# Side-chain changes in a minibinder against a protein-tyrosine-phosphatase

The target is a protein-tyrosine-phosphatase from Pseudomonadota.

Target sequence: MKLRILTVCTGNICRSPVAAALLRALRPDAVLASAGLAAEPGRSADPLTAEVALGLGIDLSGHRARRFSAAMGRETDLILAMAPRHCEDIVRIAPELTGRTFLLDHWCGAIGIPDPYGKPRACHESVVDAILRATESWAERL

Starting binder: RRRRRRRVRWLERLVRVAEKHGPSYARSLLIRIRRVRKEFEDDDDDDEEFERIFDRMERKLLRIIQ

Co-folded model of the target and the binder:
């Protein structure tokens, strides 16, 4: 039985697709997916984020954004949100998901991962580095 | 330089994952490692240490693939 993990951010074009891809690379025995609380379905990954991720050997060219739903959460064993507001929104949408919803950086200070959208490359690099550290912390505990 | 070393450490970690997950994962990872290796060469910053690490990673992956 494979562990099912869902990473969640706002748009599902910068943070959560990277988090899912990095955790999938570390845990190929798990099922990784991503979604966004305000995603526009079908949107590609942010070009700058995708370029930074490619430097880690992660290809996001096939990513298409999905809108988070309670049903997605119920089909998932572990939900990893990028920021505290995302956790609050998930619980509000579907209170039954409270016990399976955590911050991606839960083991790394739990302050949340900033949104790099519309920011310079250096910000995207910093955010991707934070996601890498956070996914490594989960991989060693799962 | 510091960013490059972090990228290399990440790839080395993935090679260790490949040792546990067999040839299909290893083939996919080898393709990705070779692309990153080309980036290092194109930057005209030939670091002999990185070249040795890339050689080692590729040898390990090729062993898994056969």
């Amino acid at each position: 039985m494979k562990l099912r993990i869902l990473t969640v951010c706002t748009g599902n074009i910068c943070r959560s697709p990277v988090a899912a891809a990095l955790l999938r690379a570390l845990r190929p025995d798990a099922v990784l997916a991503s979604a966004g609380l305000a995603a526009e379905p079908g949107r590609s990954a942010d070009p700058l984020t995708a370029e930074v991720a490619l430097g880690l050997g992660i290809d996001l060219s096939g990513h298409r954004a999905r809108r988070f739903s309670a049903a997605m959460g119920r089909e998932t064993d572990l939900i990893l949100a990028m920021a505290p507001r995302h956790c609050e929104d998930i619980v509000r949408i579907a209170p039954e998901l409270t016990g399976r919803t955590f911050l991606l950086d839960h083991w790394c200070g739990a302050i949340g991962i900033p949104d790099p959208y519309g920011k310079p490359r250096a910000c995207h690099e910093s955010v991707v580095d934070a996601i890498l550290r956070a996914t490594e912390s989960w991989a060693e505990r799962l | 330089r510091r960013r490059r070393r972090r990228r290399v450490r990440w790839l080395e970690r993935l090679v260790r994952v490949a040792e546990k997950h067999g040839p299909s994962y290893a083939r996919s990872l080898l393709i990705r490692i070779r692309r990153v290796r080309k980036e290092f060469e194109d930057d005209d910053d030939d670091d002999e240490e990185f070249e040795r690490i890339f050689d080692r990673m590729e040898r390990k992956l090729l062993r898994i693939i056969q």

All structures and outcomes here are computed predictions, not measurements.

## Tryptophan 10 to phenylalanine

With tryptophan 10 changed to phenylalanine, the target is predicted to find the binder a tighter partner. Trp10, in the binder's first helix, lies against the target's Leu22, Ala25, Leu26, Leu56 and Leu132 and hydrogen-bonds to the Leu56 backbone. Phenylalanine gives up that bond and Ala25 but keeps all the leucines. A smaller, purely hydrocarbon ring probably fits this greasy patch more comfortably. This variant becomes the running best.

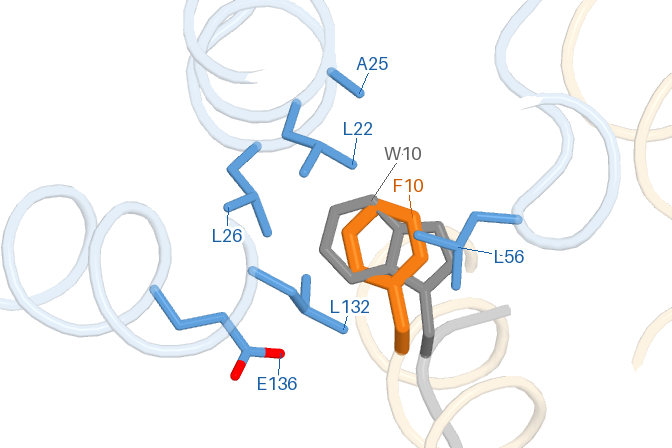
Tryptophan 10 to phenylalanine near the target's Leu22, Leu26, Leu56 and Leu132, with the old side chain gray, the new one orange and target residues blue. Only one of the repeated predictions is pictured each time, with dashes for its possible hydrogen bonds; the discussion ignores those that don't recur across predictions.

## Leucine 14 to isoleucine

As for leucine 14 to isoleucine, the binder is predicted to end up binding far worse. Leu14, one helical turn beyond Phe10, rests on the target's Ala25 and Leu26. The variant cannot be placed reliably on the target, so there are no new contacts to compare. Isoleucine branches closer to the backbone, which may suit this spot poorly. Leu14 stays.

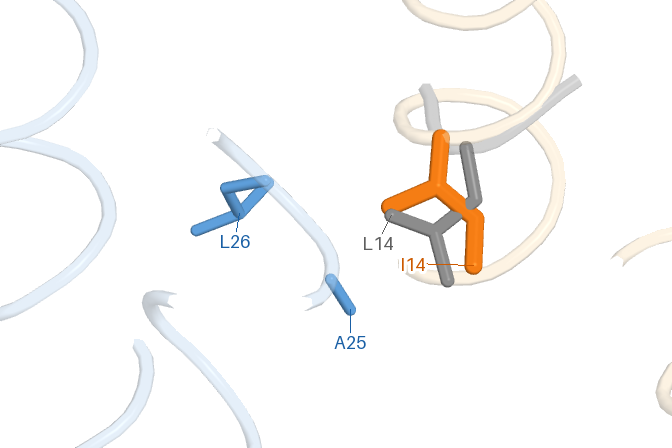
Leucine 14 to isoleucine beside the target's Ala25 and Leu26.

## Arginine 7 to tyrosine

Changing arginine 7 to tyrosine has a favorable predicted effect on binding. Arg7, in the first helix, lies along the target's Gly55 and Leu56 and hydrogen-bonds to the Gly55 backbone. Tyrosine covers the same residues but bonds to the target's Asp129 instead. It likely suits a spot where a hydrophobic surface meets an acidic one, offering a ring to the first and a hydroxyl to the second. Tyr7 joins the running best.

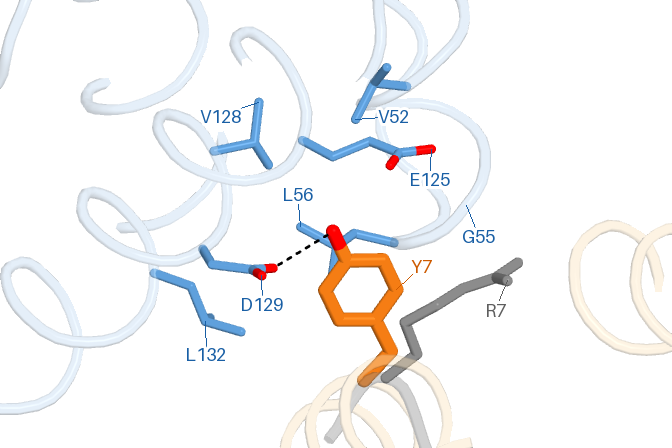
Arginine 7 to tyrosine near the target's Gly55, Leu56 and Asp129.

## Valine 36 to alanine

The valine 36 to alanine variant's modelled grip is looser than before. Val36, in the second helix, sits against the target's Gly55, whereas alanine only grazes Leu54, Gly55 and Gly57. Glycine has no side chain to meet a partner halfway, so a lone methyl group may be too short here. Val36 stays.

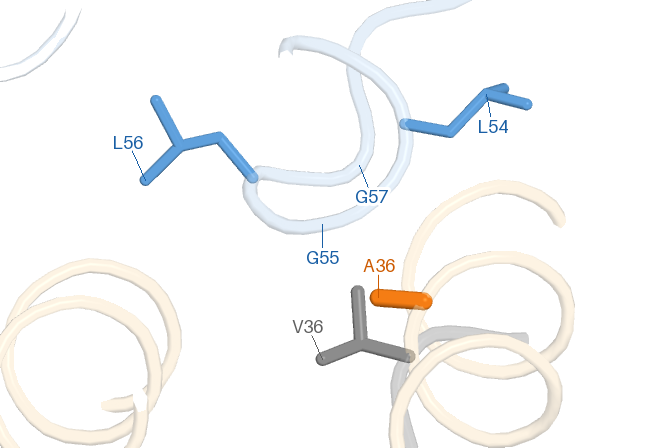
Valine 36 to alanine facing the target's Leu54 through Gly57.

## Arginine 3 to alanine

For arginine 3 to alanine, the model expects binding to fall. Arg3, near the start of the first helix, leans on the target's Glu125 and forms salt bridges with it and Asp129. Alanine makes no lasting contact, and the binder's Tyr7 also loses its bond to Asp129. This acidic patch appears to need a long, positive partner, and Arg3 is kept.

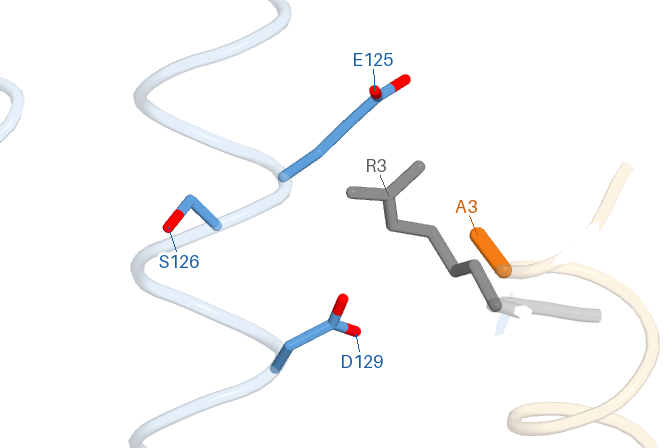
Arginine 3 to alanine near the target's Glu125 and Asp129.

## Valine 36 to histidine

With valine 36 changed to histidine, the predicted complex seems much more loosely bound. Histidine loses valine's hold on the target's Gly55 and finds no steady replacement. The binder's Arg6 gains contact with Asp129, but its Tyr7 loses the bond to that residue, Phe10 leaves Leu56, and Arg35 loses a salt bridge to Asp59. Such scattered losses suggest that the larger, polar ring shifts the whole binder. The change is dropped.

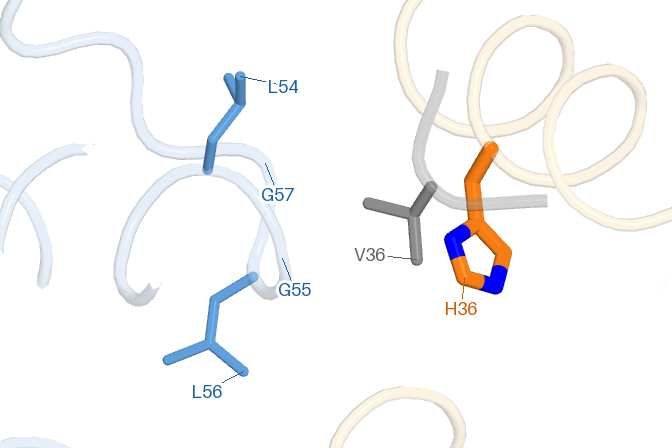
Valine 36 to histidine beside the target's Leu54 through Gly57.

## Arginine 32 to asparagine

If arginine 32 becomes asparagine, the target should find the binder an essentially unchanged partner, according to the prediction. Both side chains, from the second helix, touch the target's Gly57 and hydrogen-bond to its backbone. The binder's Arg35 loses its salt bridge to Asp59 at no evident net cost. Length and charge seem dispensable at position 32, but without a gain the running best keeps arginine.

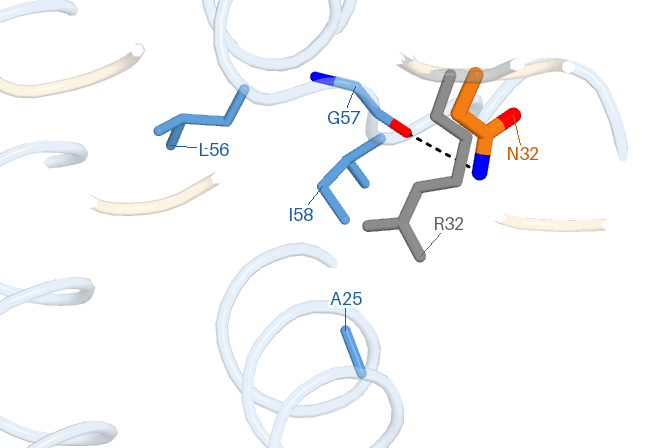
Arginine 32 to asparagine near the target's Leu56, Gly57 and Ile58.

## Aspartate 47 to threonine

As for aspartate 47 to threonine, the binder comes out binding better in the model. Position 47 is in the third helix, and neither residue makes steady contact with the target. Elsewhere, the binder's Arg6 no longer sits close to the target's Arg133, which may ease repulsion between like charges. The contacts do not explain how this distant change would cause that. Thr47 is carried forward.

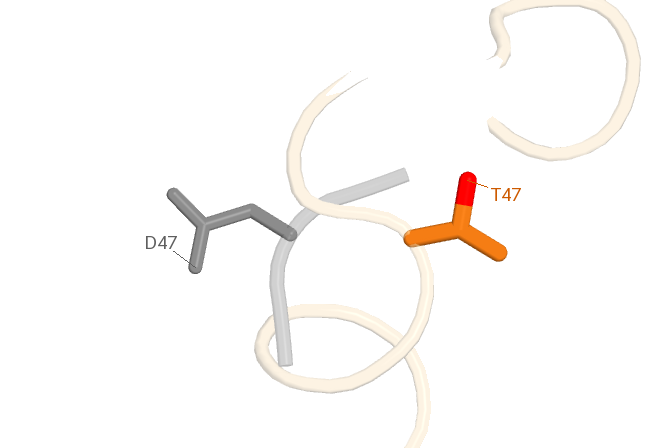
Aspartate 47 to threonine, with no target residue near enough to draw.

## Arginine 3 to aspartate

The predicted effect of arginine 3 to aspartate is unfavorable. The salt bridge to the target's Glu125 disappears, aspartate finds no stable contact, and the binder's Arg6 is again close to the target's Arg133. A negative side chain is a poor match for an acidic patch, but since alanine also fares worse, losing arginine may be explanation enough. Arg3 stays.

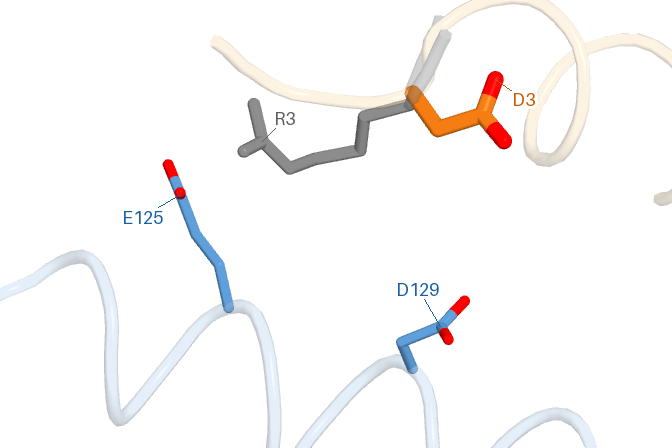
Arginine 3 to aspartate near the target's Glu125 and Asp129.

## Phenylalanine 10 to tryptophan and leucine 11 to isoleucine

The variant combining phenylalanine 10 to tryptophan with leucine 11 to isoleucine has a far looser predicted grip. Trp10 regains the target's Ala25 and the Leu56 backbone bond, while Ile11 loses the faint contact that leucine has with Leu56. The binder's Arg3 also stops leaning on Glu125, and Tyr7 loses its bond to Asp129. Tryptophan is already the weaker option in the first comparison, but the two changes' shares of this loss cannot be separated. Neither is kept.

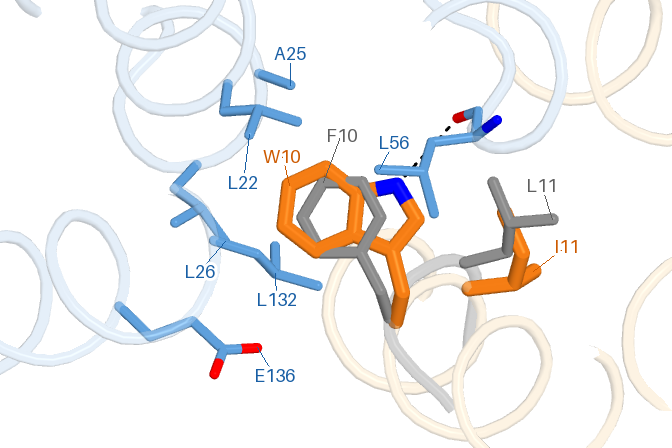
Phenylalanine 10 to tryptophan and leucine 11 to isoleucine near the target's Leu22, Ala25, Leu26, Leu56 and Leu132.

## Valine 36 to alanine, with Thr47 present

For valine 36 to alanine on this newer background, binding is again expected to drop. Alanine now keeps contact with the target's Gly55, and the binder's Tyr7, Arg35 and Glu39 pick up Leu132, Asp59 and Leu54, respectively. However, its Arg13 loses close contact with Glu136 and the salt bridge to Glu140. The smaller residue may let the binder settle differently, gaining in one area at a greater cost in another. Val36 remains.

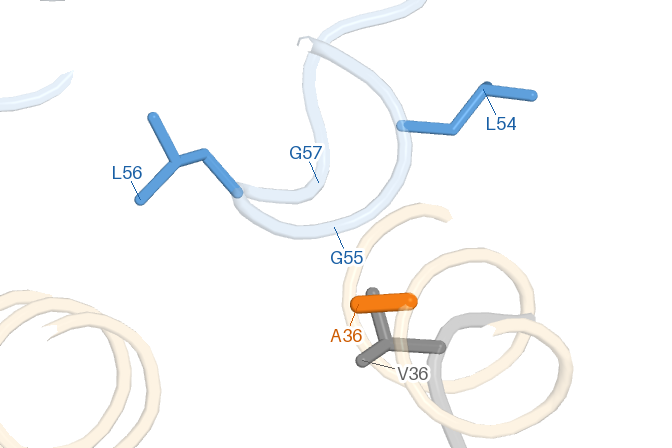
Valine 36 to alanine opposite the target's Leu54 through Gly57.

## Leucine 11 to phenylalanine and arginine 32 to methionine

With leucine 11 changed to phenylalanine and arginine 32 to methionine, the modelled complex seems more tightly bound. Phe11 sits properly against the target's Leu56, which leucine only brushes. Met32 stays on Gly57 without arginine's backbone hydrogen bond, and the binder's Arg35 loses its salt bridge to Asp59. Added hydrophobic contact could outweigh those polar losses, though neither change is tested alone. Both enter the running best.

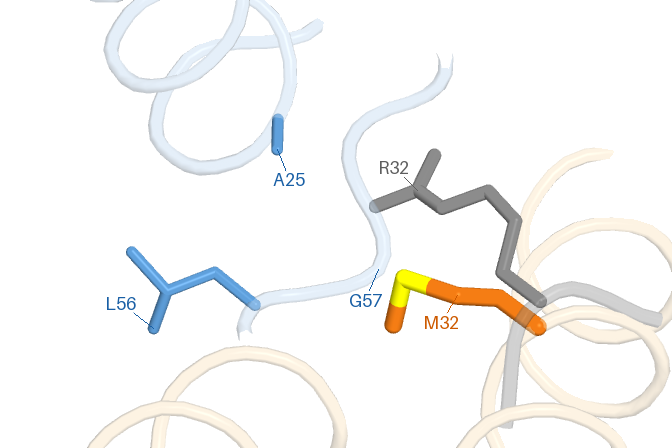
Arginine 32 to methionine near the target's Ala25, Leu56 and Gly57.

## Arginine 13 to lysine and glutamate 39 to histidine

Put arginine 13 to lysine and glutamate 39 to histidine into the binder, and the target is predicted to hold it about as well as before. Arg13, in the first helix, lies against the target's Leu26 and Glu136 and forms salt bridges with Glu136 and Glu140. Lysine keeps only the Glu136 bridge. In the second helix, His39 reaches the target's Glu51, Leu54 and Gly55, where glutamate has no steady contact, and the binder's Arg35 gains Gly57 and Asp59. Gains and losses may cancel, and the running best stands.

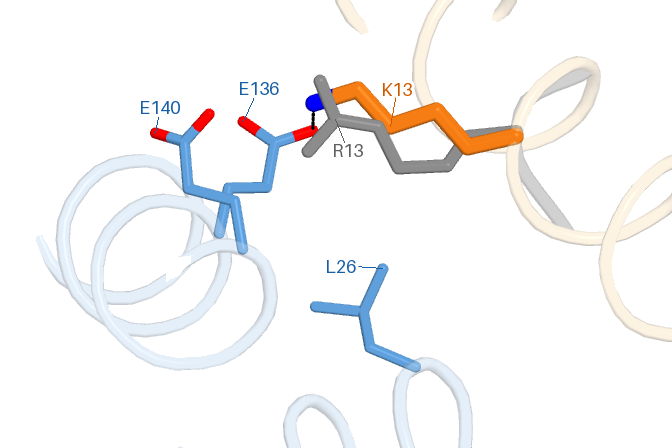
Arginine 13 to lysine near the target's Leu26, Glu136 and Glu140.

## Arginine 13 to tyrosine

As for arginine 13 to tyrosine, predicted binding ends up far worse. No trustworthy bound arrangement emerges, so the new contacts are unknown. Tyrosine cannot replace arginine's salt bridges to the target's Glu136 and Glu140, and its rigid ring may fit badly beside Leu26. Arg13 is retained.

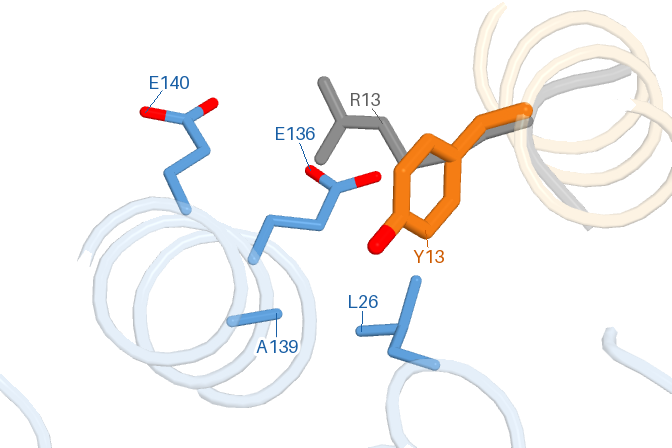
Arginine 13 to tyrosine, overlaid on the running best's pose, near the target's Leu26, Glu136 and Glu140.

## Phenylalanine 10 to histidine and leucine 14 to methionine

Together, phenylalanine 10 to histidine and leucine 14 to methionine have a strongly unfavorable computed effect. His10 keeps the target's Leu26, Leu56 and Leu132 but loses Leu22, while Met14 keeps Ala25 but loses Leu26. A polar ring among leucines and thinner coverage next door could both hurt, and either might dominate. Both changes are discarded.

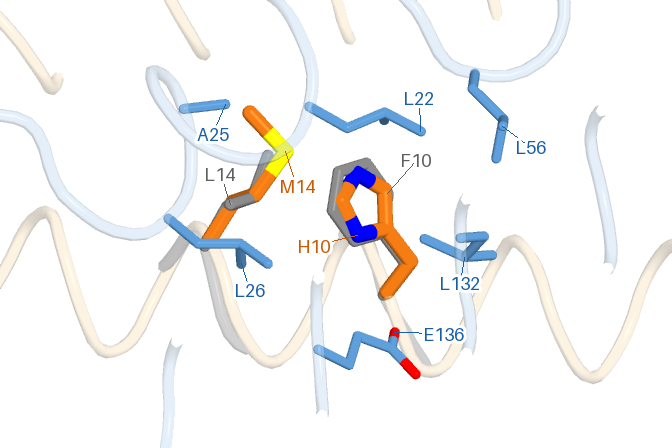
Phenylalanine 10 to histidine and leucine 14 to methionine near the target's Leu22, Ala25, Leu26, Leu56 and Leu132.

## Arginine 13 to phenylalanine

The arginine 13 to phenylalanine variant's predicted grip is far looser than before. As with tyrosine, the model cannot settle on a placement. The similar result without a hydroxyl points to the lost charge, the bulky ring or both as the problem beside the target's Glu136 and Glu140. Arg13 stays.

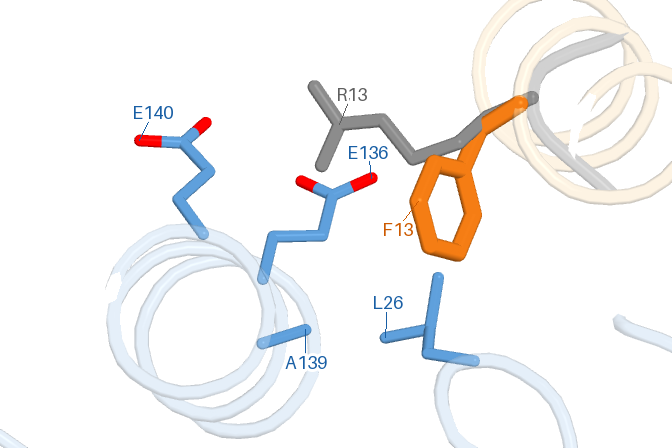
Arginine 13 to phenylalanine, superimposed on the running best's pose, near the target's Leu26, Glu136 and Glu140.

## What this target wants from a binder

The overall best design carries Tyr7, Phe10, Phe11, Met32 and Thr47. It is predicted to bind far better than the starting binder, with a confidently modelled interface.

Final binder: RRRRRRYVRFFERLVRVAEKHGPSYARSLLIMIRRVRKEFEDDDDDTEEFERIFDRMERKLLRIIQ

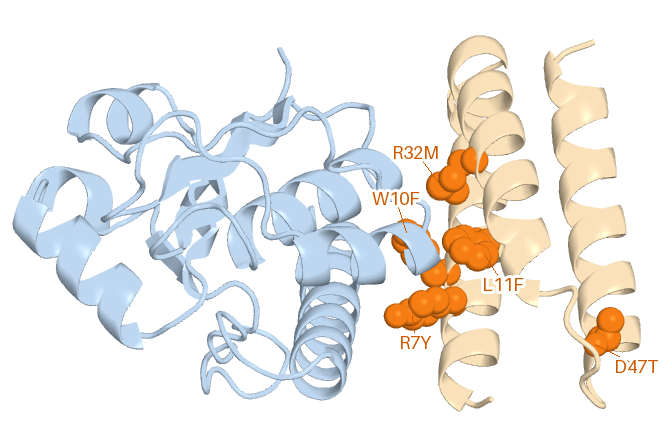
The whole final complex, with the target pale blue, the binder pale orange and side chains that differ from the start shown as orange spheres.

The predictions favor a hydrophobic center on the binder's first helix. Phenylalanine at 10 covers the target's Leu22, Leu26, Leu56 and Leu132, and leucine at 14 covers Ala25 and Leu26. Tyrosine at 7 links the same surface to Asp129. Phenylalanine at 11 adds contact with Leu56, although its benefit is seen only alongside Met32.

On either side, they favor long, positive side chains: Arg3 for the target's Glu125 and Asp129, and Arg13 for Glu136 and Glu140. Lysine at 13 holds up when paired with His39.

In the second helix, the predictions prefer valine at 36 and tolerate several kinds of side chain at 32. Threonine at 47 is favored for reasons that remain unclear. The binder's Val17, His21 and Tyr25 gather around the target's Pro28 but are untested, and its Arg6 ends up near the target's Arg133, a possible remaining repulsion.

The predictions argue against aromatic rings at 13, alanine or aspartate at 3, isoleucine at 14, and alanine or histidine at 36. They also prefer phenylalanine to tryptophan at 10, even though tryptophan touches more of the target.